# Reading an antibody interface on TusB

The surface of protein TusB covered by this antibody Fv combines exposed loop backbone, short strands and neighbouring helices, with a hydrophobic patch near acidic side chains.

Target sequence: MTAIQTLHILNKSPDHPRATRCLEMVAEEDCLLLIGGGVLLLATDNLPGISRVFALTQDLDARGLANLAGNVSAVDYAEMVSLSVQAQRVISW

Starting design: VH: QVQLVQSGAEVKKPGASVKVSCKAFGYTNTFYHIHWVRQAPGQGLEWVGWIDMFVDRTNYAQKFQGRVTMTRDTSISTAYMELSRLRSDDTAVYYCARQKGGHFQLDIWGQGTMVTVSS VL: DIQMTQSPSSVSASVGDRVTIACRASESVGKYLNWYQQRPGKAPQLLIYAASKLFSGVPSRFSGSGSGTDFTLTINSLQPEDFATYYCQQHRGRRWTFGGGTKLEIK

In silico complex, binder last:
């Protein structure tokens, strides 16, 4: 019934070791939420191809990445909270 | 196990609107997009747009801006595509498809809905 | 929008042949490229994602390669069930686009 086992929240840029670790841990039934510098992952070829990906709209806009939003679910702050409360577990990276 | 079932064929006159439904079976959450892709007889695939079933947001191909509206009713796991001011070149099979996993894969497709626009 | 150009538009081949289908993007799409197979009278089915990864249940005679702007789909040892039209599709841009398709006819 619960849609999300683990919500991974990544606020590190793609070149950070924690970002690499996060991407290694994300499973098919997990979700990945990109915030802060983490949204820069959309400008790389490293998105997990089988996991659901979300990105915070404000952080996308701040970095000129809105044109990439069609590849992920862009969410506002309220929707981010709603997503978080629906997860069994939340891991911040 | 998961399938998408679309509403039946439609015959419309130019200037009318059509609304096609896409109901998901074996699927109970909203963490996906439904895409609409059309195919005119003998032609290739043309992306119409998507609706995000979780946040109720849409993204339309430029060609359809102003004529297409995508909606959803999560209580019955159904997405809708409405195309207005129909013309003969809108005659096509309209498919819905689920985006599985991240943002990137159309893994499950509906059977298609033939929409014929003729005078 | 990113334009996707497929070649050839059609090809005739025999069972057992090796067939290669090309797809070119008007600007880099990285590896954000999928391939779909559409058999006559059927909905499309996902074949390859991320340019080169086989979707679950797809036979190993199918392979994809490329990144950036130039991509290929290869079918080794063509089988009768491979008679279909093949489409590439990019999802790097905000708006998704398909190639024009390649119809594979079995002699």
């Amino acid at each position: 019934m619960t849609a999300i086992q683990t919500l991974h929240i990544l606020n590190k840029s793609p070149d950070h070791p924690r970002a690499t670790r996060c991407l290694e841990m994300v499973a098919e039934e997990d979700c990945l939420l990109l915030i802060g510098g983490g949204v820069l992952l959309l400008a790389t070829d490293n998105l997990p191809g089988i996991s659901r990906v979300f990105a915070l709209t404000q952080d996308l806009d701040a970095r000129g990445l809105a044109n990439l939003a069609g590849n992920v679910s862009a969410v506002d702050y309220a929707e981010m909270v709603s997503l978080s409360v629906q997860a069994q577990r939340v891991i911040s990276w | 196990q998961v399938q998408l079932v679309q509403s039946g064929a439609e015959v419309k006159k130019p200037g009318a609107s059509v609304k096609v439904s896409c109901k998901a079976f074996g699927y109970t959450n909203t963490f996906y997009h439904i895409h609409w892709v059309r195919q005119a007889p003998g032609q290739g695939l043309e992306w119409v747009g998507w609706i995000d079933m979780f946040v109720d947001r849409t993204n339309y191909a430029q060609k359809f801006q102003g004529r297409v509206t995508m909606t959803r009713d999560t209580s019955i796991s159904t997405a809708y595509m409405e195309l207005s001011r129909l013309r003969s070149d809108d005659t096509a099979v309209y498919y819905c498809a689920r985006q599985k996993g991240g943002h990137f894969q159309l893994d499950i497709w509906g059977q298609g809905t033939m929409v014929t626009v003729s005078s | 929008d990113i334009q996707m150009t497929q070649s050839p538009s059609s090809v005739s081949a025999s069972v057992g042949d090796r067939v290669t289908i090309a797809c070119r993007a008007s600007e880099s799409v990285g590896k954000y490229l999928n391939w779909y197979q559409q058999r006559p009278g059927k909905a499309p089915q996902l074949l390859i994602y991320a340019a080169s990864k086989l979707f679950s249940g797809v036979p190993s005679r199918f392979s994809g390669s490329g990144s950036g702007t130039d991509f290929t789909l290869t079918i080794n040892s063509l089988q009768p069930e491979d008679f279909a039209t093949y489409y590439c599709q990019q999802h790097r841009g905000r708006r998704w686009t398909f190639g024009g398709g390649t119809k594979l006819e079995i002699k």

All structures and binding outcomes here are computed, and only experiments could confirm them. Binder residues are marked VH or VL, and unmarked residues belong to TusB. Numbering runs sequentially along each chain, following no antibody scheme. Each trial is compared with the reference, the best design so far.

## Trial 1

Q: What follows from changing VH Arg57 to Glu and VH Gly101 to His?

A: Predicted affinity falls sharply, and the starting design remains the reference. There, VH Arg57 in CDR-H2 hydrogen-bonds to the Ala74 backbone and pairs with Glu79, while VH Gly101 in CDR-H3 grazes Ile50, Ser51 and Arg52. The variant cannot be placed reliably. Charge repulsion and crowding are both plausible causes.

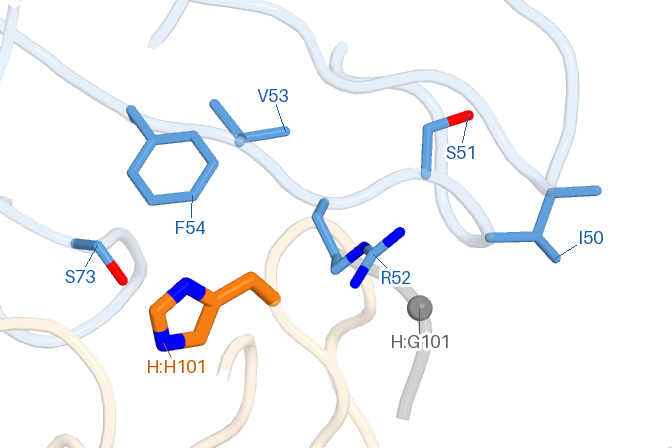
VH Gly101 to His, laid onto the reference pose, with the old residue gray, the new orange, and target residues Ile50 through Phe54 and Ser73 blue. In every panel, a dashed line is a polar contact in that particular model; some don't hold up in repeat predictions, and the text doesn't count them.

## Trial 2

Q: How does VL Gly30 to Arg fare in CDR-L1?

A: Predicted affinity holds level, so the reference stays. The glycine has no lasting contact, whereas arginine reaches the Ala43 backbone and forms a salt bridge with Asp45. These bonds may only repay the cost of immobilising and desolvating a long side chain.

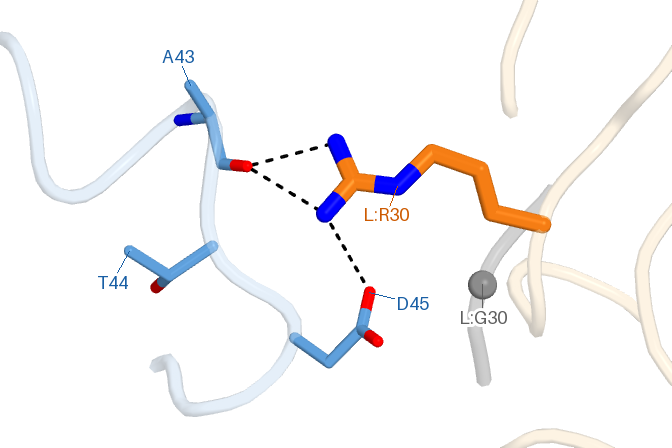
VL Gly30 to Arg beside target Ala43, Thr44 and Asp45.

## Trial 3

Q: What about VH Gln105 to Tyr in CDR-H3?

A: The replacement is predicted to be damaging and is dropped. Glutamine hydrogen-bonds to the Gly49 backbone, which a rigid ring may struggle to do. The variant's binding arrangement is uncertain, so this explanation is tentative.

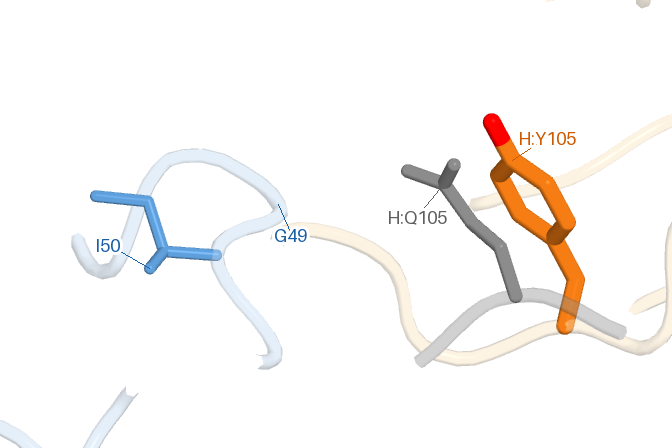
VH Gln105 to Tyr near target Gly49 and Ile50.

## Trial 4

Q: What happens with VH Lys100 to Ala and VL His91 to Asn together?

A: Predicted affinity rises greatly, making this the reference. In CDR-H3, alanine gives up the lysine's salt bridge with Glu28 and only brushes Ser51 and Arg52. In CDR-L3, VL Asn91 keeps the backbone hydrogen bond to Asn71 and adds packing and a side-chain bond there. Elsewhere, VH His33 gains a bond to Ala69 and VL Tyr32 loses its bond to Thr44. Amide pairing could explain the gain, but this trial cannot separate the replacements.

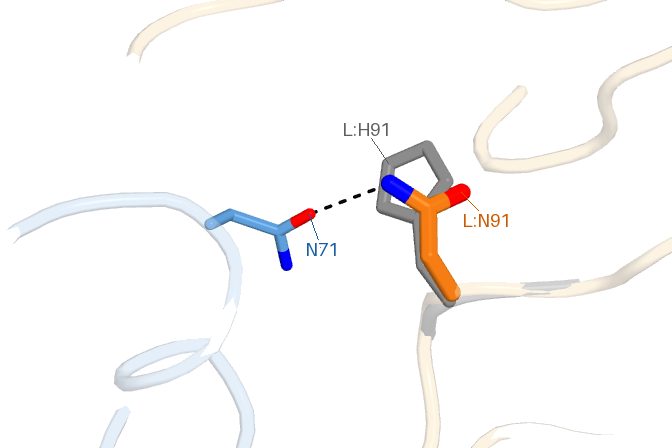
VL His91 to Asn at target Asn71, with the earlier binder laid onto the variant's pose.

## Trial 5

Q: What does VL Arg94 to Val do in CDR-L3?

A: It is predicted to be severely damaging, so arginine stays. Both side chains rest against Asn67. VH His33 loses contact with Ala69 and Gly70 while backbone bonds form elsewhere, a reshuffling that does not explain so large a loss.

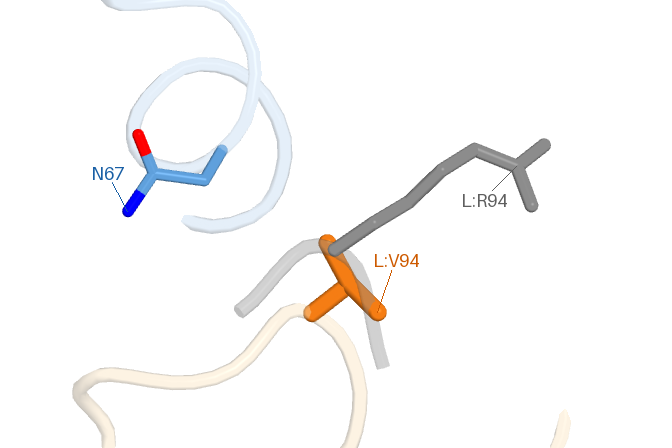
VL Arg94 to Val beside target Asn67.

## Trial 6

Q: Where do VH Val55 to Asn and VH Phe104 to Gly take the design?

A: The pair is predicted to be advantageous and enters the reference. In CDR-H2, asparagine lies against Glu79 as valine does, and adds a hydrogen bond to the Ala74 backbone. In CDR-H3, the ring resting on Gly49 disappears, leaving a glycine that skims Asn71. Either the new polar contact or a less crowded loop could be responsible.

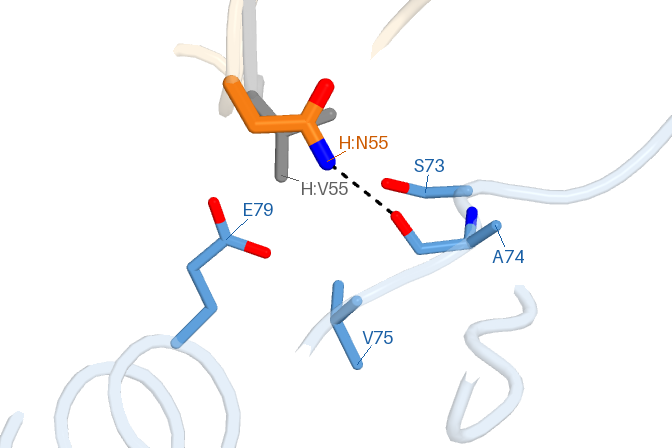
VH Val55 to Asn among target Ser73, Ala74, Val75 and Glu79.

## Trial 7

Q: What comes of VH His103 to Trp with VL Tyr32 to Val?

A: Predicted affinity falls steeply, and neither is kept. The CDR-H3 histidine lies against Leu47 and bonds to its backbone; tryptophan instead rests on Gly49. The CDR-L1 tyrosine bonds to the Thr44 backbone and covers Asp45 and Leu47; valine merely grazes Asn71. Neighbouring bonds to Asp45, Pro48 and Gly49 also vanish, suggesting that the pair loosens the hold on this whole loop.

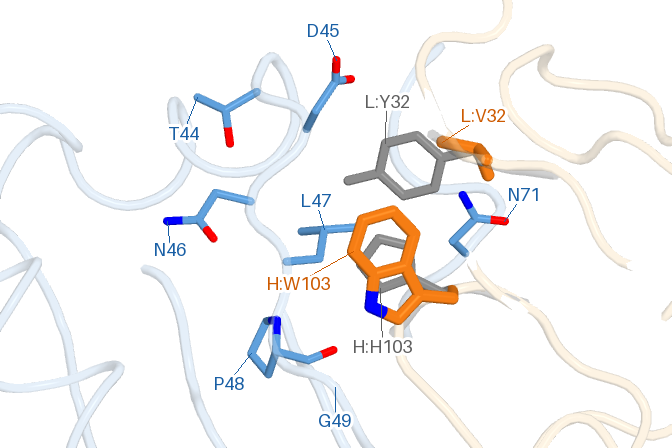
VH His103 to Trp and VL Tyr32 to Val, with target Thr44 through Gly49 and Asn71.

## Trial 8

Q: How does the design respond to VH His33 to Tyr in CDR-H1?

A: A large fall in predicted affinity leaves histidine in place. Tyrosine keeps the packing against Ser73 and adds a bond to its backbone. However, VH Phe31 loses contact with target Phe54, and VH Trp50 with Gly70. The larger ring probably gains its bond by displacing its neighbours.

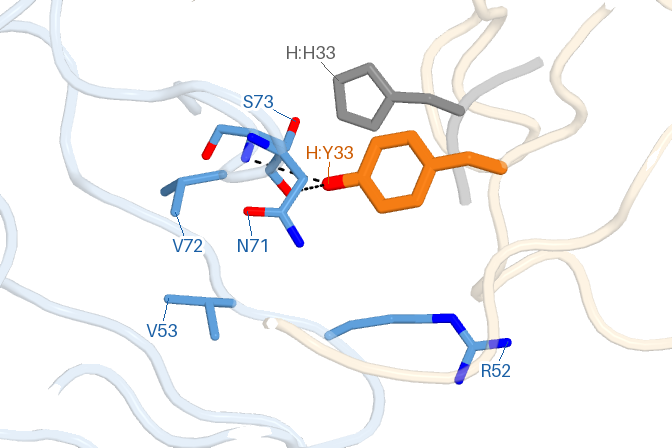
VH His33 to Tyr near target Arg52, Val53 and Asn71 through Ser73.

## Trial 9

Q: What is the effect of VH Ala100 to Lys?

A: Predicted affinity rises, and lysine returns to the reference. Alanine scarcely reaches Ile50, Ser51 and Arg52, whereas lysine is long enough to hydrogen-bond to the Glu28 backbone. The VH Gly104 backbone also gains a bond to Asn71. This suggests that trial 4 owes its gain to VL Asn91.

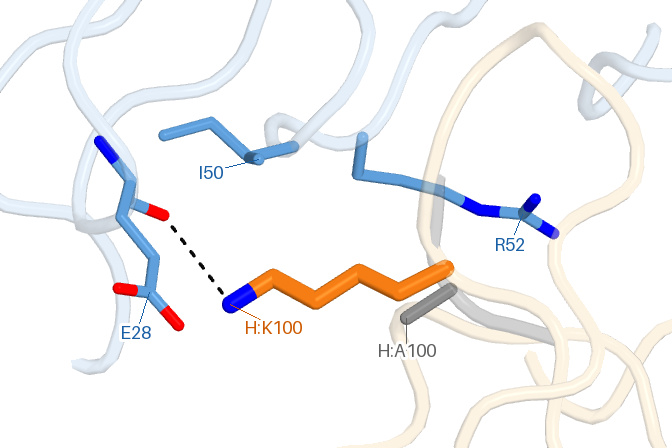
VH Ala100 to Lys with target Glu28, Ile50 and Arg52.

## Trial 10

Q: What does VH Asn55 to Tyr bring?

A: Predicted affinity falls heavily, so asparagine stays. Tyrosine spreads over target Phe54, Val75 and Glu79 but lacks the bond to the Ala74 backbone. Meanwhile, VH Phe54 loses its own packing against target Phe54 and Val75, so the adjacent binder rings appear to compete for the same surface.

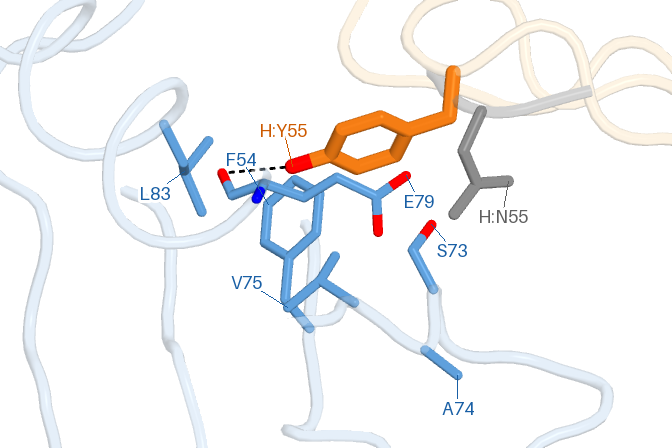
VH Asn55 to Tyr among target Phe54, Ala74, Val75, Glu79 and Leu83.

## Trial 11

Q: How do VH Phe31 to Tyr and VH Asn55 to Gln fare together?

A: They are predicted to be highly damaging and are discarded. In CDR-H1, tyrosine keeps the contacts with target Ile4, Arg52, Phe54 and Leu83 and adds a bond to Gln86. Glutamine retains the Ala74 bond, touches Val75 and bonds to Glu79. Elsewhere, links from VH Trp50 to Gly70, VH Arg57 to Asp76 and VH Gly104 to Asn71 disappear. Either longer side chain might shift the binder enough to outweigh the local gains.

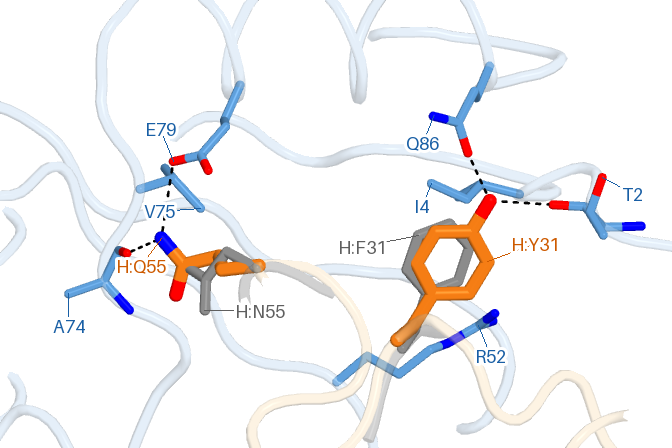
VH Phe31 to Tyr and VH Asn55 to Gln, with target Ile4, Arg52, Ala74, Glu79 and Gln86.

## Trial 12

Q: What happens with VH Asn55 to Arg?

A: Predicted affinity falls far below that of the reference, which stands. Arginine forms a salt bridge with Glu79 but gives up the Ala74 backbone bond, and VH Arg57 loses its bridge to Asp76. As with tyrosine and glutamine, the result suggests that this position suits a compact residue, even over a complementary charge.

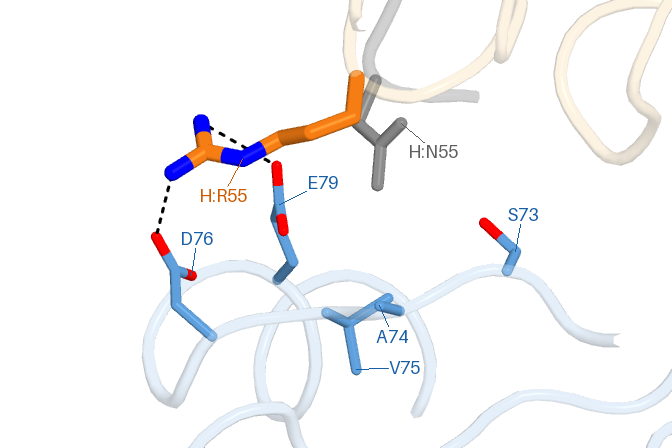
VH Asn55 to Arg beside target Ser73 through Asp76 and Glu79.

## Trial 13

Q: What does the framework replacement VL Tyr49 to His do?

A: It is predicted to be tolerated, with no clear gain, and is not carried forward. Tyrosine touches Gly49, while histidine finds no stable partner. VH His103 picks up contact with Gly49, which may compensate.

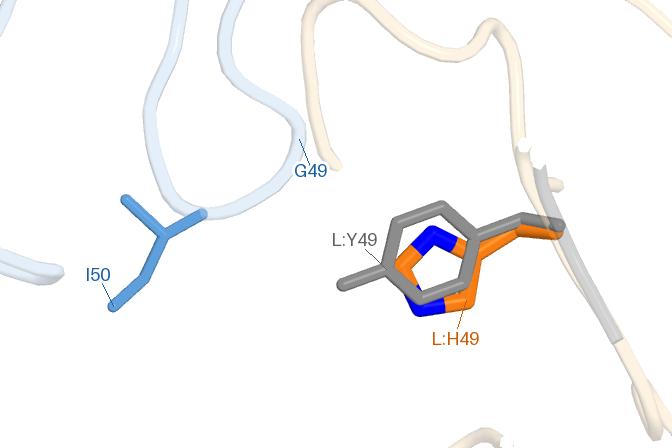
VL Tyr49 to His near target Gly49 and Ile50.

## Trial 14

Q: What results from VH Trp50 to Ser with VL Asn91 to Tyr?

A: Predicted affinity barely moves, and the reference is unchanged. In CDR-H2, serine loses the tryptophan's packing and backbone bond at Gly70. Tyrosine still lies against Asn71 but no longer bonds to it. New bonds from VH Gly102 to Asn71 and VL Tyr32 to Leu42 may offset these losses.

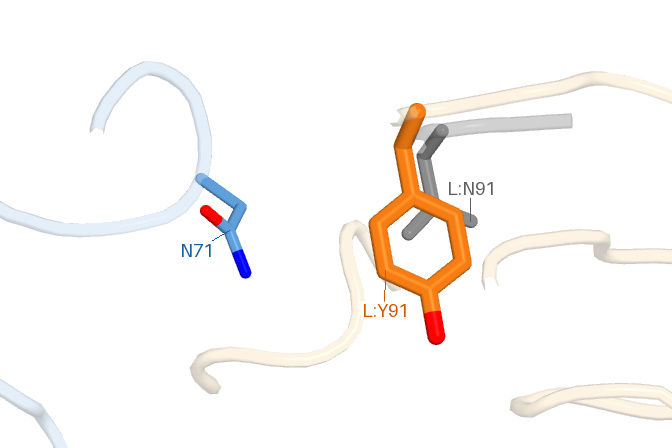
VL Asn91 to Tyr at target Asn71.

## Trial 15

Q: How does VH Gly101 to Ser compare?

A: Serine is predicted to be tolerated without advantage, so glycine remains. Glycine's faint contacts around Pro48 through Ser51 give way to a bond with the Gly49 backbone and packing against Ile50. VH His103 loses its Leu47 bond and VH Gly104 its Asn71 bond, so the loop seems to make an even trade.

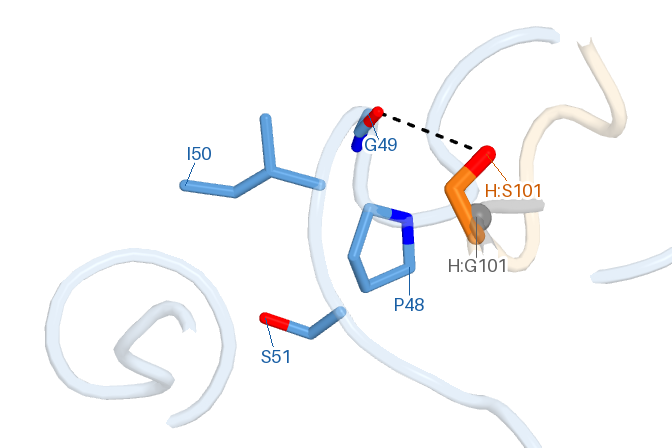
VH Gly101 to Ser alongside target Pro48 through Ser51.

## Trial 16

Q: What about VH Arg57 to Lys with VH Gly101 to Ala?

A: The pair is predicted to be strongly damaging and is set aside. Lysine keeps the Ala74 backbone bond but loses the salt bridges with Asp76 and Glu79, perhaps because it lacks arginine's broad, forked tip. Alanine, like glycine, only skims the target, yet nearby CDR-H3 bonds to Leu47 and Pro48 disappear. Either replacement could contribute.

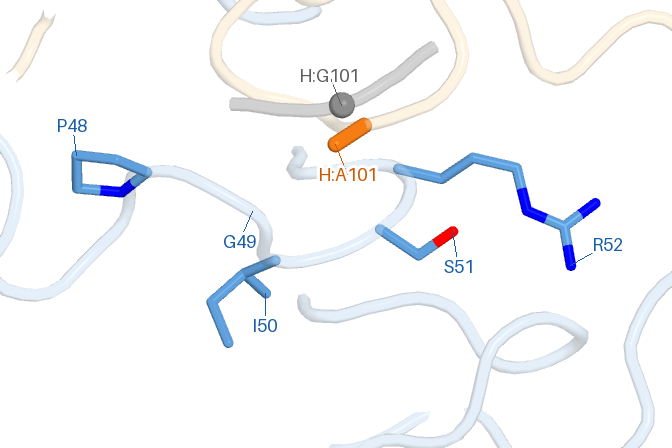
VH Gly101 to Ala alongside target Pro48 through Arg52.

## Trial 17

Q: What follows from VH Arg57 to Thr?

A: Predicted affinity falls, and arginine is retained. Its links to Ala74, Asp76 and Glu79 are lost, and threonine makes no persistent contact, presumably being too short and lacking the charge. New bonds from VH Asn55 to Glu79 and VL Arg92 to Ala43 apparently do not make up the difference.

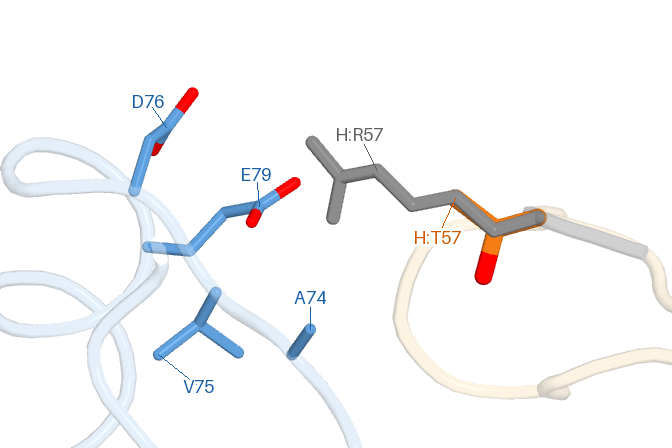
VH Arg57 to Thr near target Ala74, Val75, Asp76 and Glu79.

## What TusB wants from a binder

The best design overall comes from trial 9. It differs from the start by VH Val55 to Asn, VH Phe104 to Gly and VL His91 to Asn, with much higher predicted affinity and a confidently modelled interface.

Final design: VH: QVQLVQSGAEVKKPGASVKVSCKAFGYTNTFYHIHWVRQAPGQGLEWVGWIDMFNDRTNYAQKFQGRVTMTRDTSISTAYMELSRLRSDDTAVYYCARQKGGHGQLDIWGQGTMVTVSS VL: DIQMTQSPSSVSASVGDRVTIACRASESVGKYLNWYQQRPGKAPQLLIYAASKLFSGVPSRFSGSGSGTDFTLTINSLQPEDFATYYCQQNRGRRWTFGGGTKLEIK

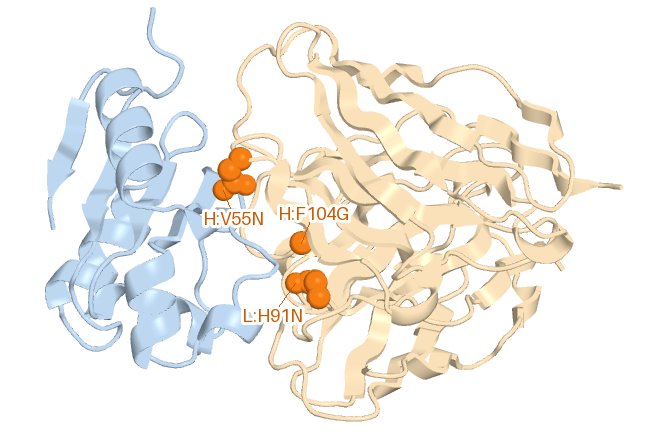
The whole final complex, with TusB pale blue, the binder pale orange, and side chains that differ from the start as orange spheres.

The predictions favor a design with aromatic rings at VH 31 and VH 54 covering target Phe54 and Leu83, and histidine at VH 33 against Arg52 and Ser73. At the acidic patch, they favor a compact asparagine at VH 55 bonding to the Ala74 backbone, and arginine at VH 57 spanning Asp76 and Glu79.

Along the target's loops, they favor side chains that hydrogen-bond to exposed backbone: VH Lys100, VH Gln105 and, tested only together, VH His103 and VL Tyr32. Small residues fit at VH 101 and VH 104. VL Asn91 suits Asn71, although tyrosine is tolerated there alongside VH Ser50, and arginine is preferred to valine at VL 94 for unclear reasons.

The predictions argue against larger side chains at VH 33 and VH 55, against tyrosine at VH 105, and against replacing VH Arg57. On this surface, an added contact often comes at the expense of its neighbours, so each replacement needs judging across the whole interface.